An aspartate sits in a surface loop of our target, a DUF4160 domain-containing protein, between a stretch of strand and the face of a helix. We start with a nanobody modelled across this site, with aromatic side chains gathered around that aspartate. Every structure and outcome here is a computer prediction, and none has been tested in the lab.

Here is the target: MPTIRGFEKKKGFRFFFTSHDRGEEPHIHAEGSGGIMKVLLKDLSVEYSRGLTYSEERKILEIVERNRGFFIEEWRKFFKEK

And here is the starting nanobody: QVQLQESGGGLVQAGGSLRLSCAASGNLFNLYRTGWYRQAPGKEREFVAGIYRTGFTYYADSVKGRFTISRDNAKNTVYLQMNSLKPEDTAVYYCAVKIDPSGRGGGYKTYWGQGTQVTVSS

Folding the sequences together gives this model.
Amino acid sequence: MPTIRGFEKKKGFRFFFTSHDRGEEPHIHAEGSGGIMKVLLKDLSVEYSRGLTYSEERKILEIVERNRGFFIEEWRKFFKEK
Amino acid sequence: QVQLQESGGGLVQAGGSLRLSCAASGNLFNLYRTGWYRQAPGKEREFVAGIYRTGFTYYADSVKGRFTISRDNAKNTVYLQMNSLKPEDTAVYYCAVKIDPSGRGGGYKTYWGQGTQVTVSS
């Protein structure tokens, strides 16, 4: 069973990554409103988006942008990466 | 199949400006994001700026306040306005698009342009 690193909800979305993400490019998952999105932290490109409206995708990207440095640091701590 | 053509590169003095264009053609169904990347000799390719179908834009810290990405949907063209250019901005600039081939999310494919040279002299 994967270990989940979840973060406090922001505007109704939950942000997280899991132990299954080890070895991948640093990224963050966002879920809410019945949908899910995967955003790369290096350049905020979206690898995966399902079940979200354009407005919801935009909100998630704005949150990820504002918290990018924090999410990268938490990724490195969780996976013990430099 | 998607094809991208960058243009607008050239030689410019430090402090000057250039506008790059990325013209896309082919099957552009569900084009999700266009991004600019750059690669200087001996360095890895780095992200510069992106514009999403939602209107969201995002910039690398090194170019914020100097570069502006914009889009003309009628021409399928994305622009990168580069102001206050510095010698360290010298690189080959590439555009890349992400396409959602399913139209429903789930997986994106990236296509790259051939690149355009920008050289900033002191």

Numbering runs sequentially along each chain, with no antibody scheme. The binder's CDR2 faces mainly the helix, its CDR3 follows the strand, and its CDR1 and framework meet the loop. Each trial makes one swap in the template, meaning the best binder so far.

We begin in CDR2 with histidine in place of Tyr52, which hydrogen-bonds to the backbone of target Leu44 and rests on Leu61. Make this swap, and predicted binding goes up. Histidine keeps both contacts, while CDR3 gains contacts with target Tyr48 and Ser49. Perhaps the smaller ring lets the binder settle against the strand. His52 enters the template.

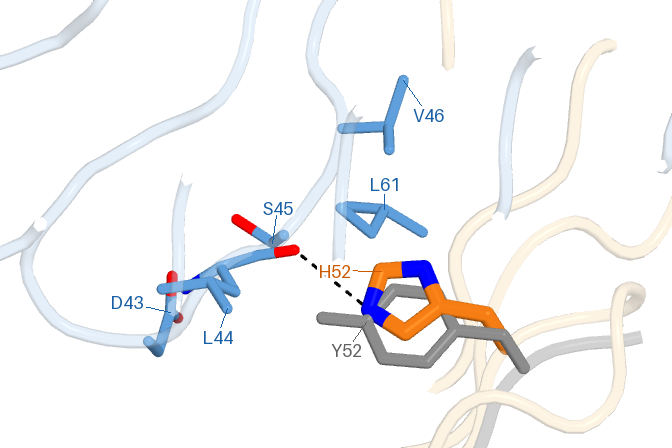
Histidine in place of Tyr52 near target Leu44 and Leu61, with the old side chain gray, the new one orange and target residues blue. Here and below, any dashes link polar atoms that lie close in one sampled model; the discussion ignores those that don't recur across predictions.

Next comes leucine in place of Gly55, which only grazes target Arg58. The modelled swap is affinity-neutral. Leucine also just brushes that arginine, so its greasy side chain apparently finds nothing to bury against.

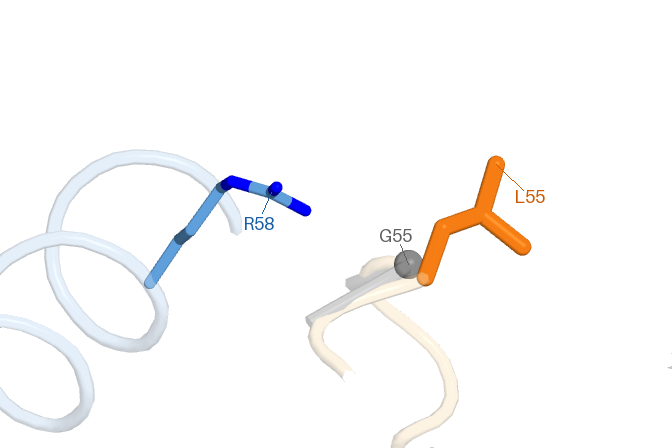
Leucine in place of Gly55, beside target Arg58.

Now take serine in place of Thr54, which leans on target Tyr54 and hydrogen-bonds through its backbone to Arg58. This is expected to improve binding. Serine keeps those contacts and also packs against Arg58, suggesting that shedding a methyl group allows a closer fit to the helix. We keep Ser54.

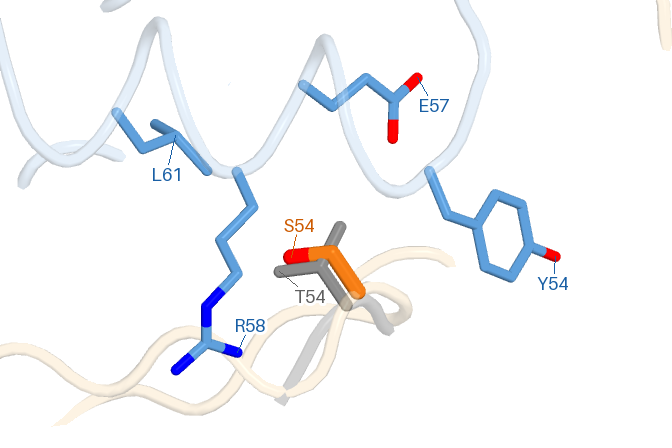
Serine in place of Thr54, with target Tyr54, Glu57, Arg58 and Leu61.

Consider tyrosine in place of Phe56, a ring lying across target Leu44, Leu61, Glu62 and Glu65. This binder is predicted to engage less tightly than the template. The hydroxyl bonds to Glu65, as does binder Lys64 through a salt bridge, but the ring trades Leu44 for Arg58. Exposed polar bonds may not repay the lost hydrophobic contact.

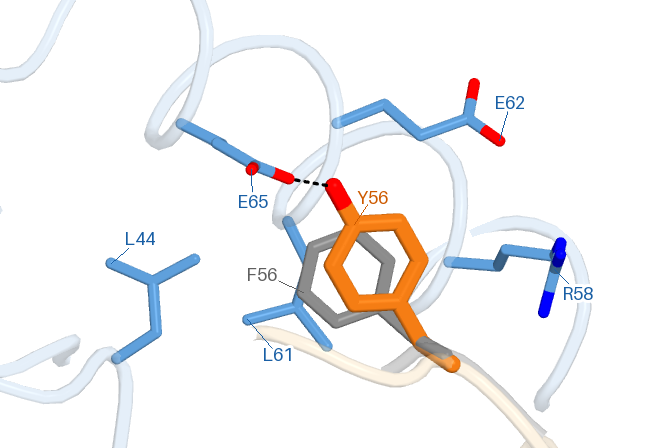
Tyrosine in place of Phe56, among target Leu44, Arg58, Leu61, Glu62 and Glu65.

Then there is glycine in place of Tyr58, which covers target Asp43, Leu44 and Glu65 and hydrogen-bonds to Arg68. With this swap, the binder should bind about equally well, by prediction. Glycine hardly reaches the target, but binder Tyr37 now packs on Asp43 and the backbone of binder Tyr59 bonds to Glu65, which may compensate. Tyr58 stays.

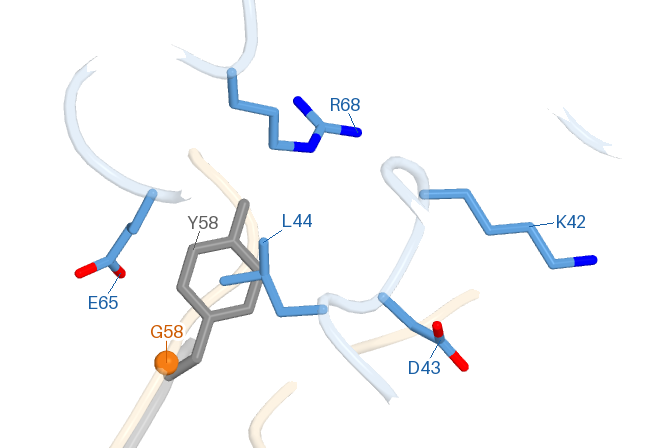
Glycine in place of Tyr58, facing target Asp43, Leu44, Glu65 and Arg68.

We turn to phenylalanine in place of Arg53, which lies against target Tyr54 and forms a salt bridge with Glu57. The computed interaction is far weaker than the template's. The variant has no reliable placement on the target, so we cannot read its contacts. Losing the charge pair is a plausible cause.

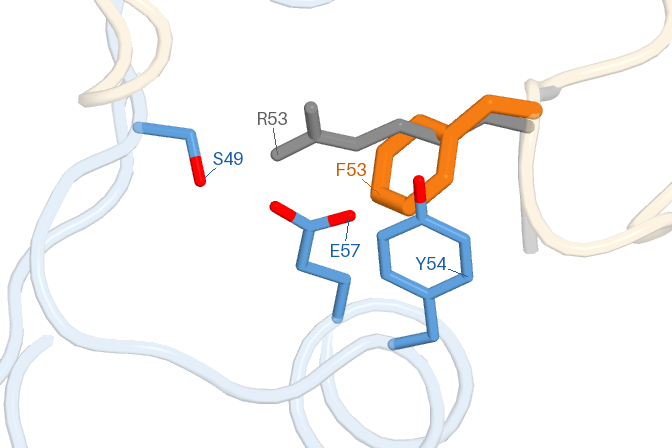
Phenylalanine in place of Arg53, laid onto the earlier design's pose near target Tyr54 and Glu57.

Try glutamine in place of His52, which touches the target's Leu44 backbone and Leu61. Predicted binding goes down sharply. Glutamine makes the same contacts, so they don't explain the drop. Since tyrosine and histidine both fare better, a flat, rigid ring may matter here.

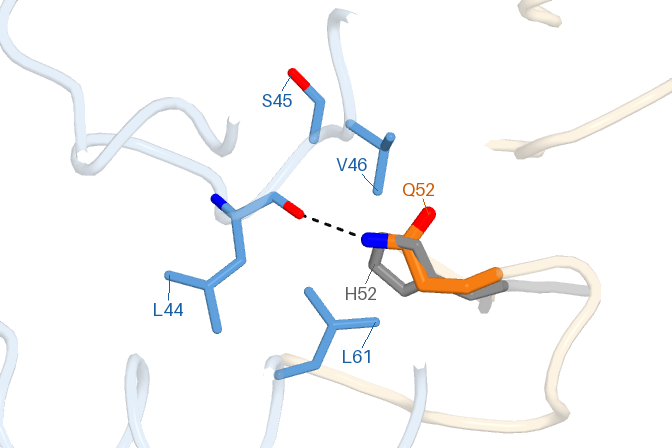
Glutamine in place of His52, near target Leu44 and Leu61.

Next is proline in place of Ser54, which nestles against target Tyr54 and Arg58. In the model, this is an affinity-reducing change. The packing and the backbone bond to Arg58 both survive, leaving no visible cause. Proline might constrain the turn, and it lacks serine's hydroxyl.

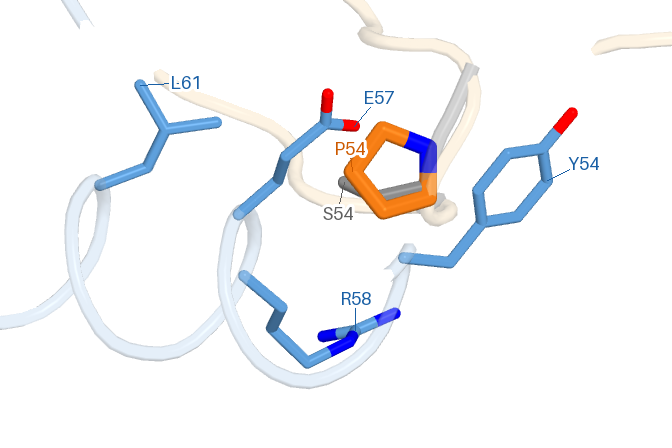
Proline in place of Ser54, with target Tyr54, Glu57, Arg58 and Leu61.

What about lysine in place of Arg53, the partner of target Tyr54 and Glu57? The swap is expected to weaken binding. Lysine packs on Tyr54 and hydrogen-bonds to it, but the salt bridge disappears. Positive charge alone seems insufficient, and arginine's longer reach and flat tip probably let it serve both partners.

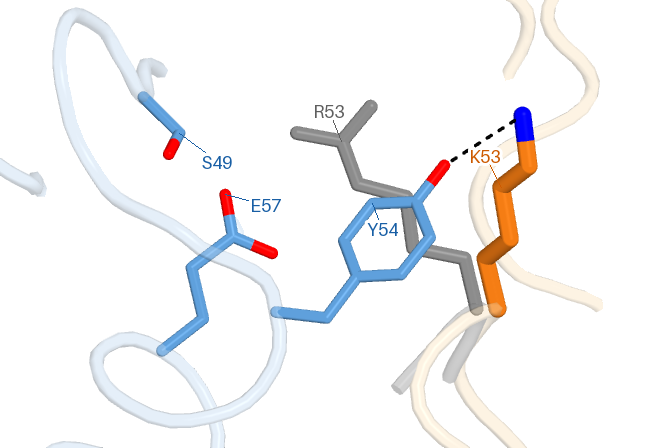
Lysine in place of Arg53, near target Tyr54 and Glu57.

Over in CDR1, we put glutamine in place of Arg33, which bonds to the backbone of target Asp43 and touches Ser45. The modelled binder engages more tightly than the template. Glutamine still touches Ser45 and bonds to the backbone of target Leu44 and Val46. Meanwhile binder His52 leaves Leu44 for Glu57, and binder Tyr58 loses Glu65 and Arg68. An amide both donates and accepts hydrogen bonds, which likely suits exposed backbone. Gln33 is carried forward.

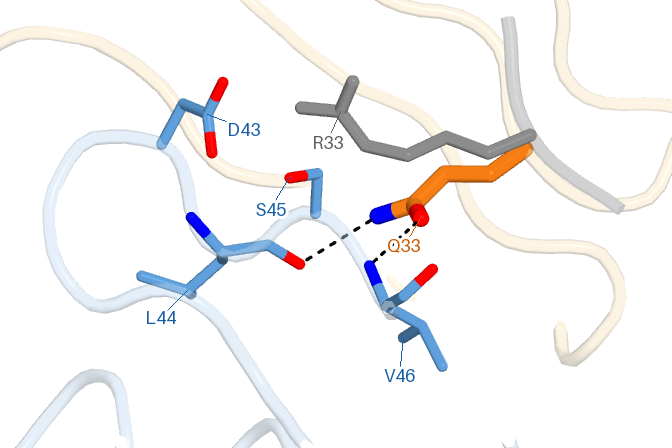
Glutamine in place of Arg33, along target Asp43, Leu44, Ser45 and Val46.

Now comes glutamate in place of Gly55, at the fringe of target Arg58. The prediction is that the binder binds about equally well. Despite the opposite charges, no salt bridge forms. As with leucine, the side chain probably stays out in solvent.

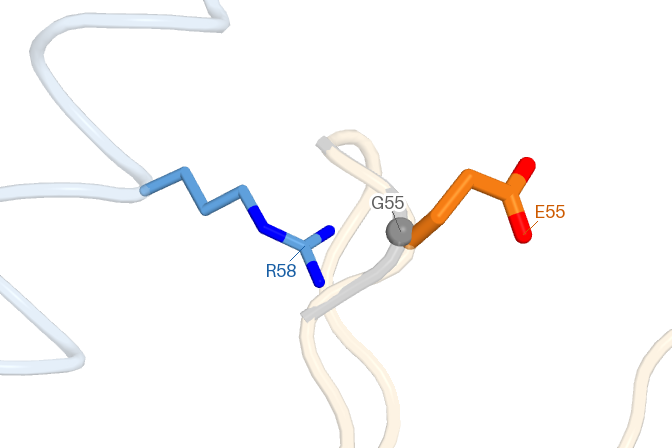
Glutamate in place of Gly55, beside target Arg58.

Take glycine in place of Ser54, whose side chain meets target Tyr54 and Arg58. The predicted interaction is weaker than the template's. The backbone bond to Arg58 remains, but the packing on both residues goes, and small gains elsewhere apparently cannot replace it.

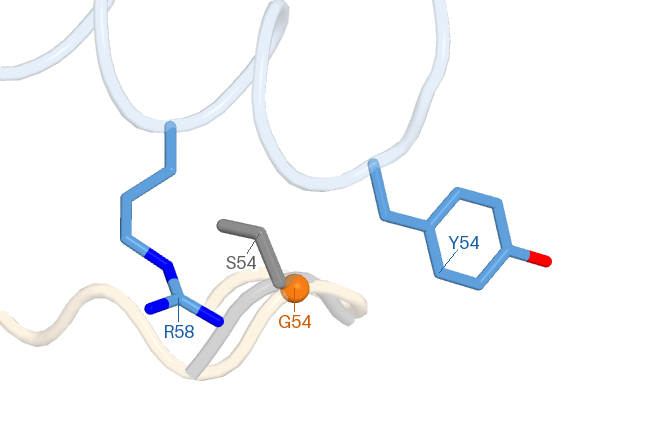
Glycine in place of Ser54, facing target Tyr54 and Arg58.

Against those same target residues, we try alanine in place of Ser54. Computed binding goes down steeply. Alanine keeps Tyr54 and the backbone bond but no longer packs on Arg58, and binder Tyr37 loses its packing on target Asp43. The hydroxyl may matter, though the contacts don't explain why alanine costs more than glycine.

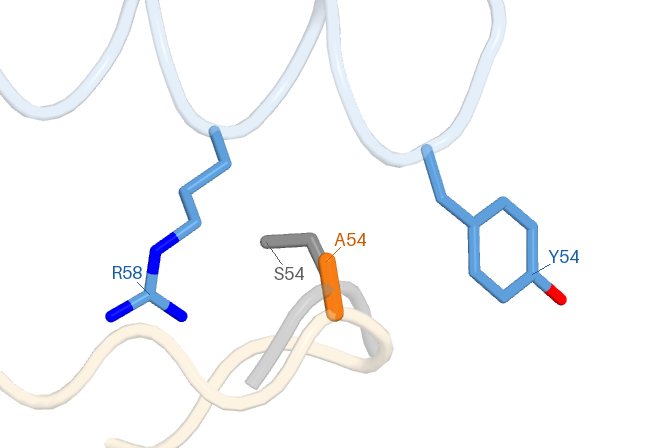
Alanine in place of Ser54, facing target Tyr54 and Arg58.

We revisit tyrosine in place of Phe56, which now lies on target Arg58, Leu61, Glu62 and Glu65. On this template, the swap is predicted to be affinity-neutral. Tyrosine and binder Lys64 again bond to Glu65, while binder Ser54 lets go of Arg58. This time there is no Leu44 contact to lose, which may explain the milder result. Phe56 stays.

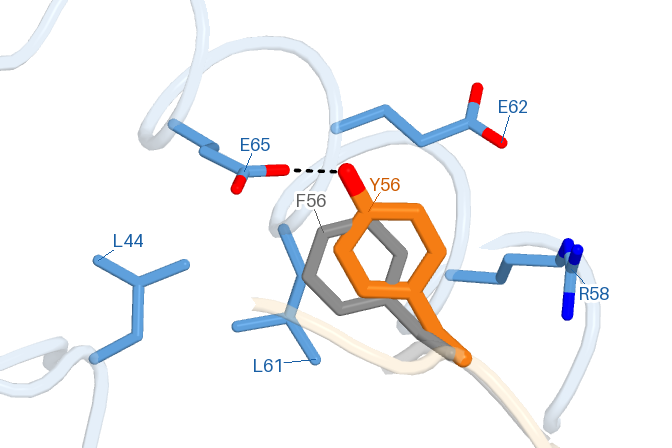
Tyrosine in place of Phe56, among target Leu44, Arg58, Leu61, Glu62 and Glu65.

In CDR3, we put serine in place of Tyr108, which spreads over target Val46, Glu47 and Tyr48. This is expected to improve binding. Serine pairs backbone to backbone with Glu47 and adds a side-chain bond to that same backbone. Binder Tyr32 also comes to rest on target Tyr48 and Ser49. Removing the ring probably lets the chains draw close enough for strand-like pairing. Ser108 joins the template.

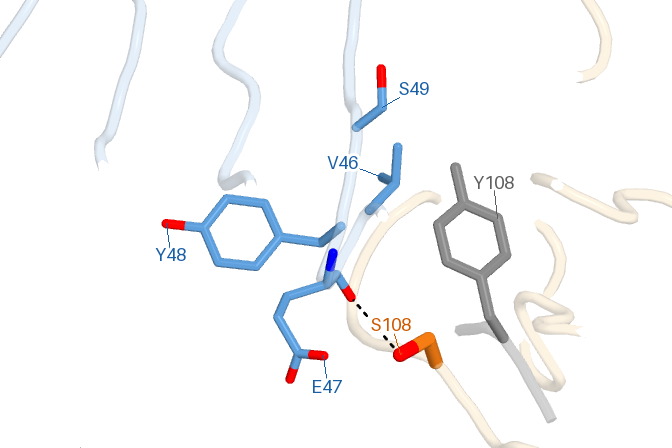
Serine in place of Tyr108, along target Val46, Glu47, Tyr48 and Ser49.

Next we have tyrosine in place of the binder's Ser54, tucked against target Tyr54 and Arg58. This binder is predicted to engage less tightly. The new ring keeps the backbone bond but packs on target Tyr54 and Glu57, while binder His52 loses Glu57 and binder Arg53 loses the target's tyrosine. The bulk seems to crowd out its neighbours.

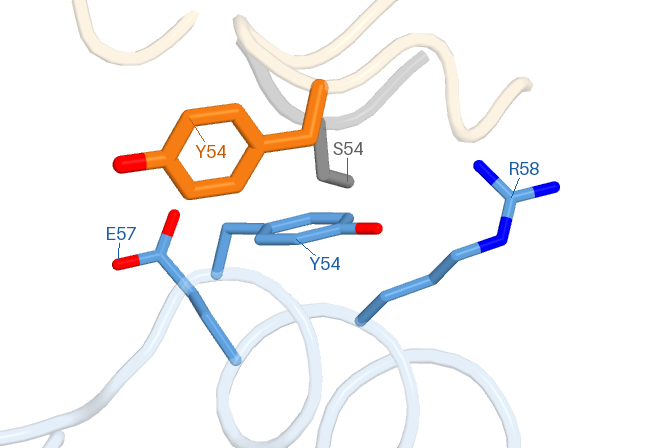
Tyrosine in place of binder Ser54, with target Tyr54, Glu57 and Arg58.

Consider valine in place of Gly106, which skims target Tyr48. In the model, the binder binds about equally well. Valine makes only glancing contact with Tyr48 and Arg50, presumably too little to matter.

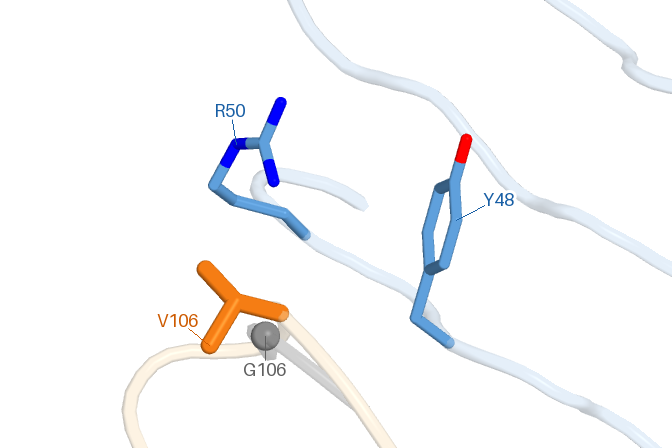
Valine in place of Gly106, near target Tyr48 and Arg50.

Then comes isoleucine in place of Ser108, which is hydrogen-bonded to the backbone of target Glu47. The computed interaction is weaker than the template's. Isoleucine packs on Val46, the bonds to Glu47 vanish, and binder Tyr32 leaves target Tyr48. Like tyrosine, a bulky residue here appears to hold the backbones apart.

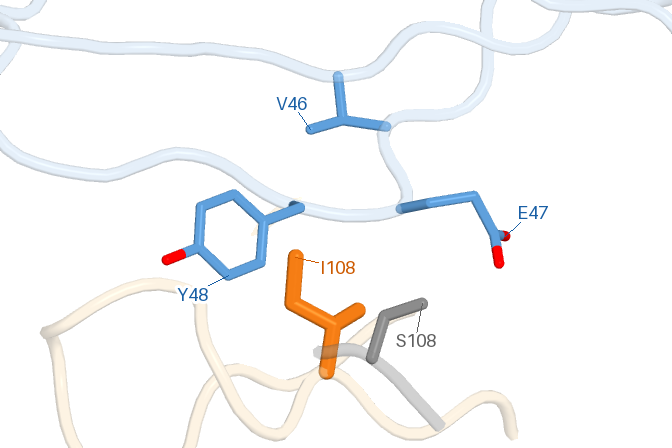
Isoleucine in place of Ser108, along target Val46, Glu47 and Tyr48.

Now try histidine in place of Tyr58, which in this template touches target Asp43, Leu44, Glu65 and Arg68. Predicted binding stays about where it is. Histidine keeps Leu44 and bonds to Glu65, but gives up Asp43 and Arg68. Together with glycine, this suggests a forgiving position.

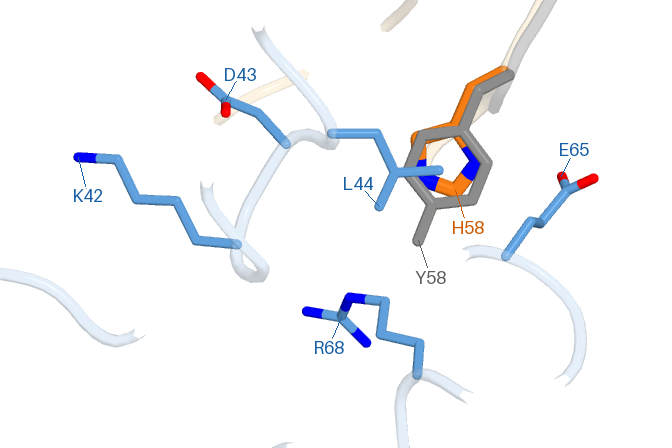
Histidine in place of Tyr58, facing target Asp43, Leu44, Glu65 and Arg68.

The best design, then, carries Gln33, His52, Ser54 and Ser108. It is predicted to bind far better than the starting nanobody, and its interface is modelled with confidence.

Here is its sequence: QVQLQESGGGLVQAGGSLRLSCAASGNLFNLYQTGWYRQAPGKEREFVAGIHRSGFTYYADSVKGRFTISRDNAKNTVYLQMNSLKPEDTAVYYCAVKIDPSGRGGGSKTYWGQGTQVTVSS

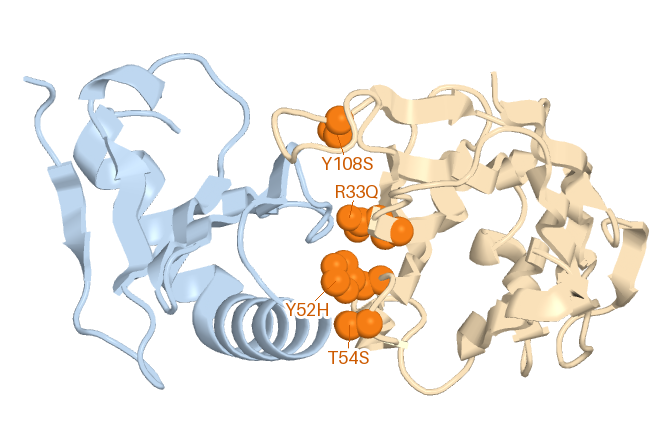
The final complex, with the target pale blue, the binder pale orange and the side chains that differ from the start as orange spheres.

So what does this target want? At its helix, the predictions favor arginine at binder position 53, spanning target Tyr54 and Glu57, flanked by a compact ring, His52, and a small hydroxyl-bearing residue, Ser54. Phenylalanine at binder position 56 covers the patch around target Leu61, and tyrosine offers no gain there.

Along the target's loop and strand, the predictions favor modest polar side chains that bond to exposed backbone: Gln33 for target Leu44 and Val46, and Ser108 for target Glu47. Binder Tyr32, Tyr37, Phe47 and Lys98 also contact this stretch, though no trial varies them.

Binder positions 55, 58 and 106 tolerate the swaps tried, without benefit. The predictions argue against replacing Arg53, even with lysine, against glutamine at 52, against bulk at 108, and against leaving serine at 54 for anything tried, larger or smaller. On this surface, a close fit seems to count for more than side-chain size.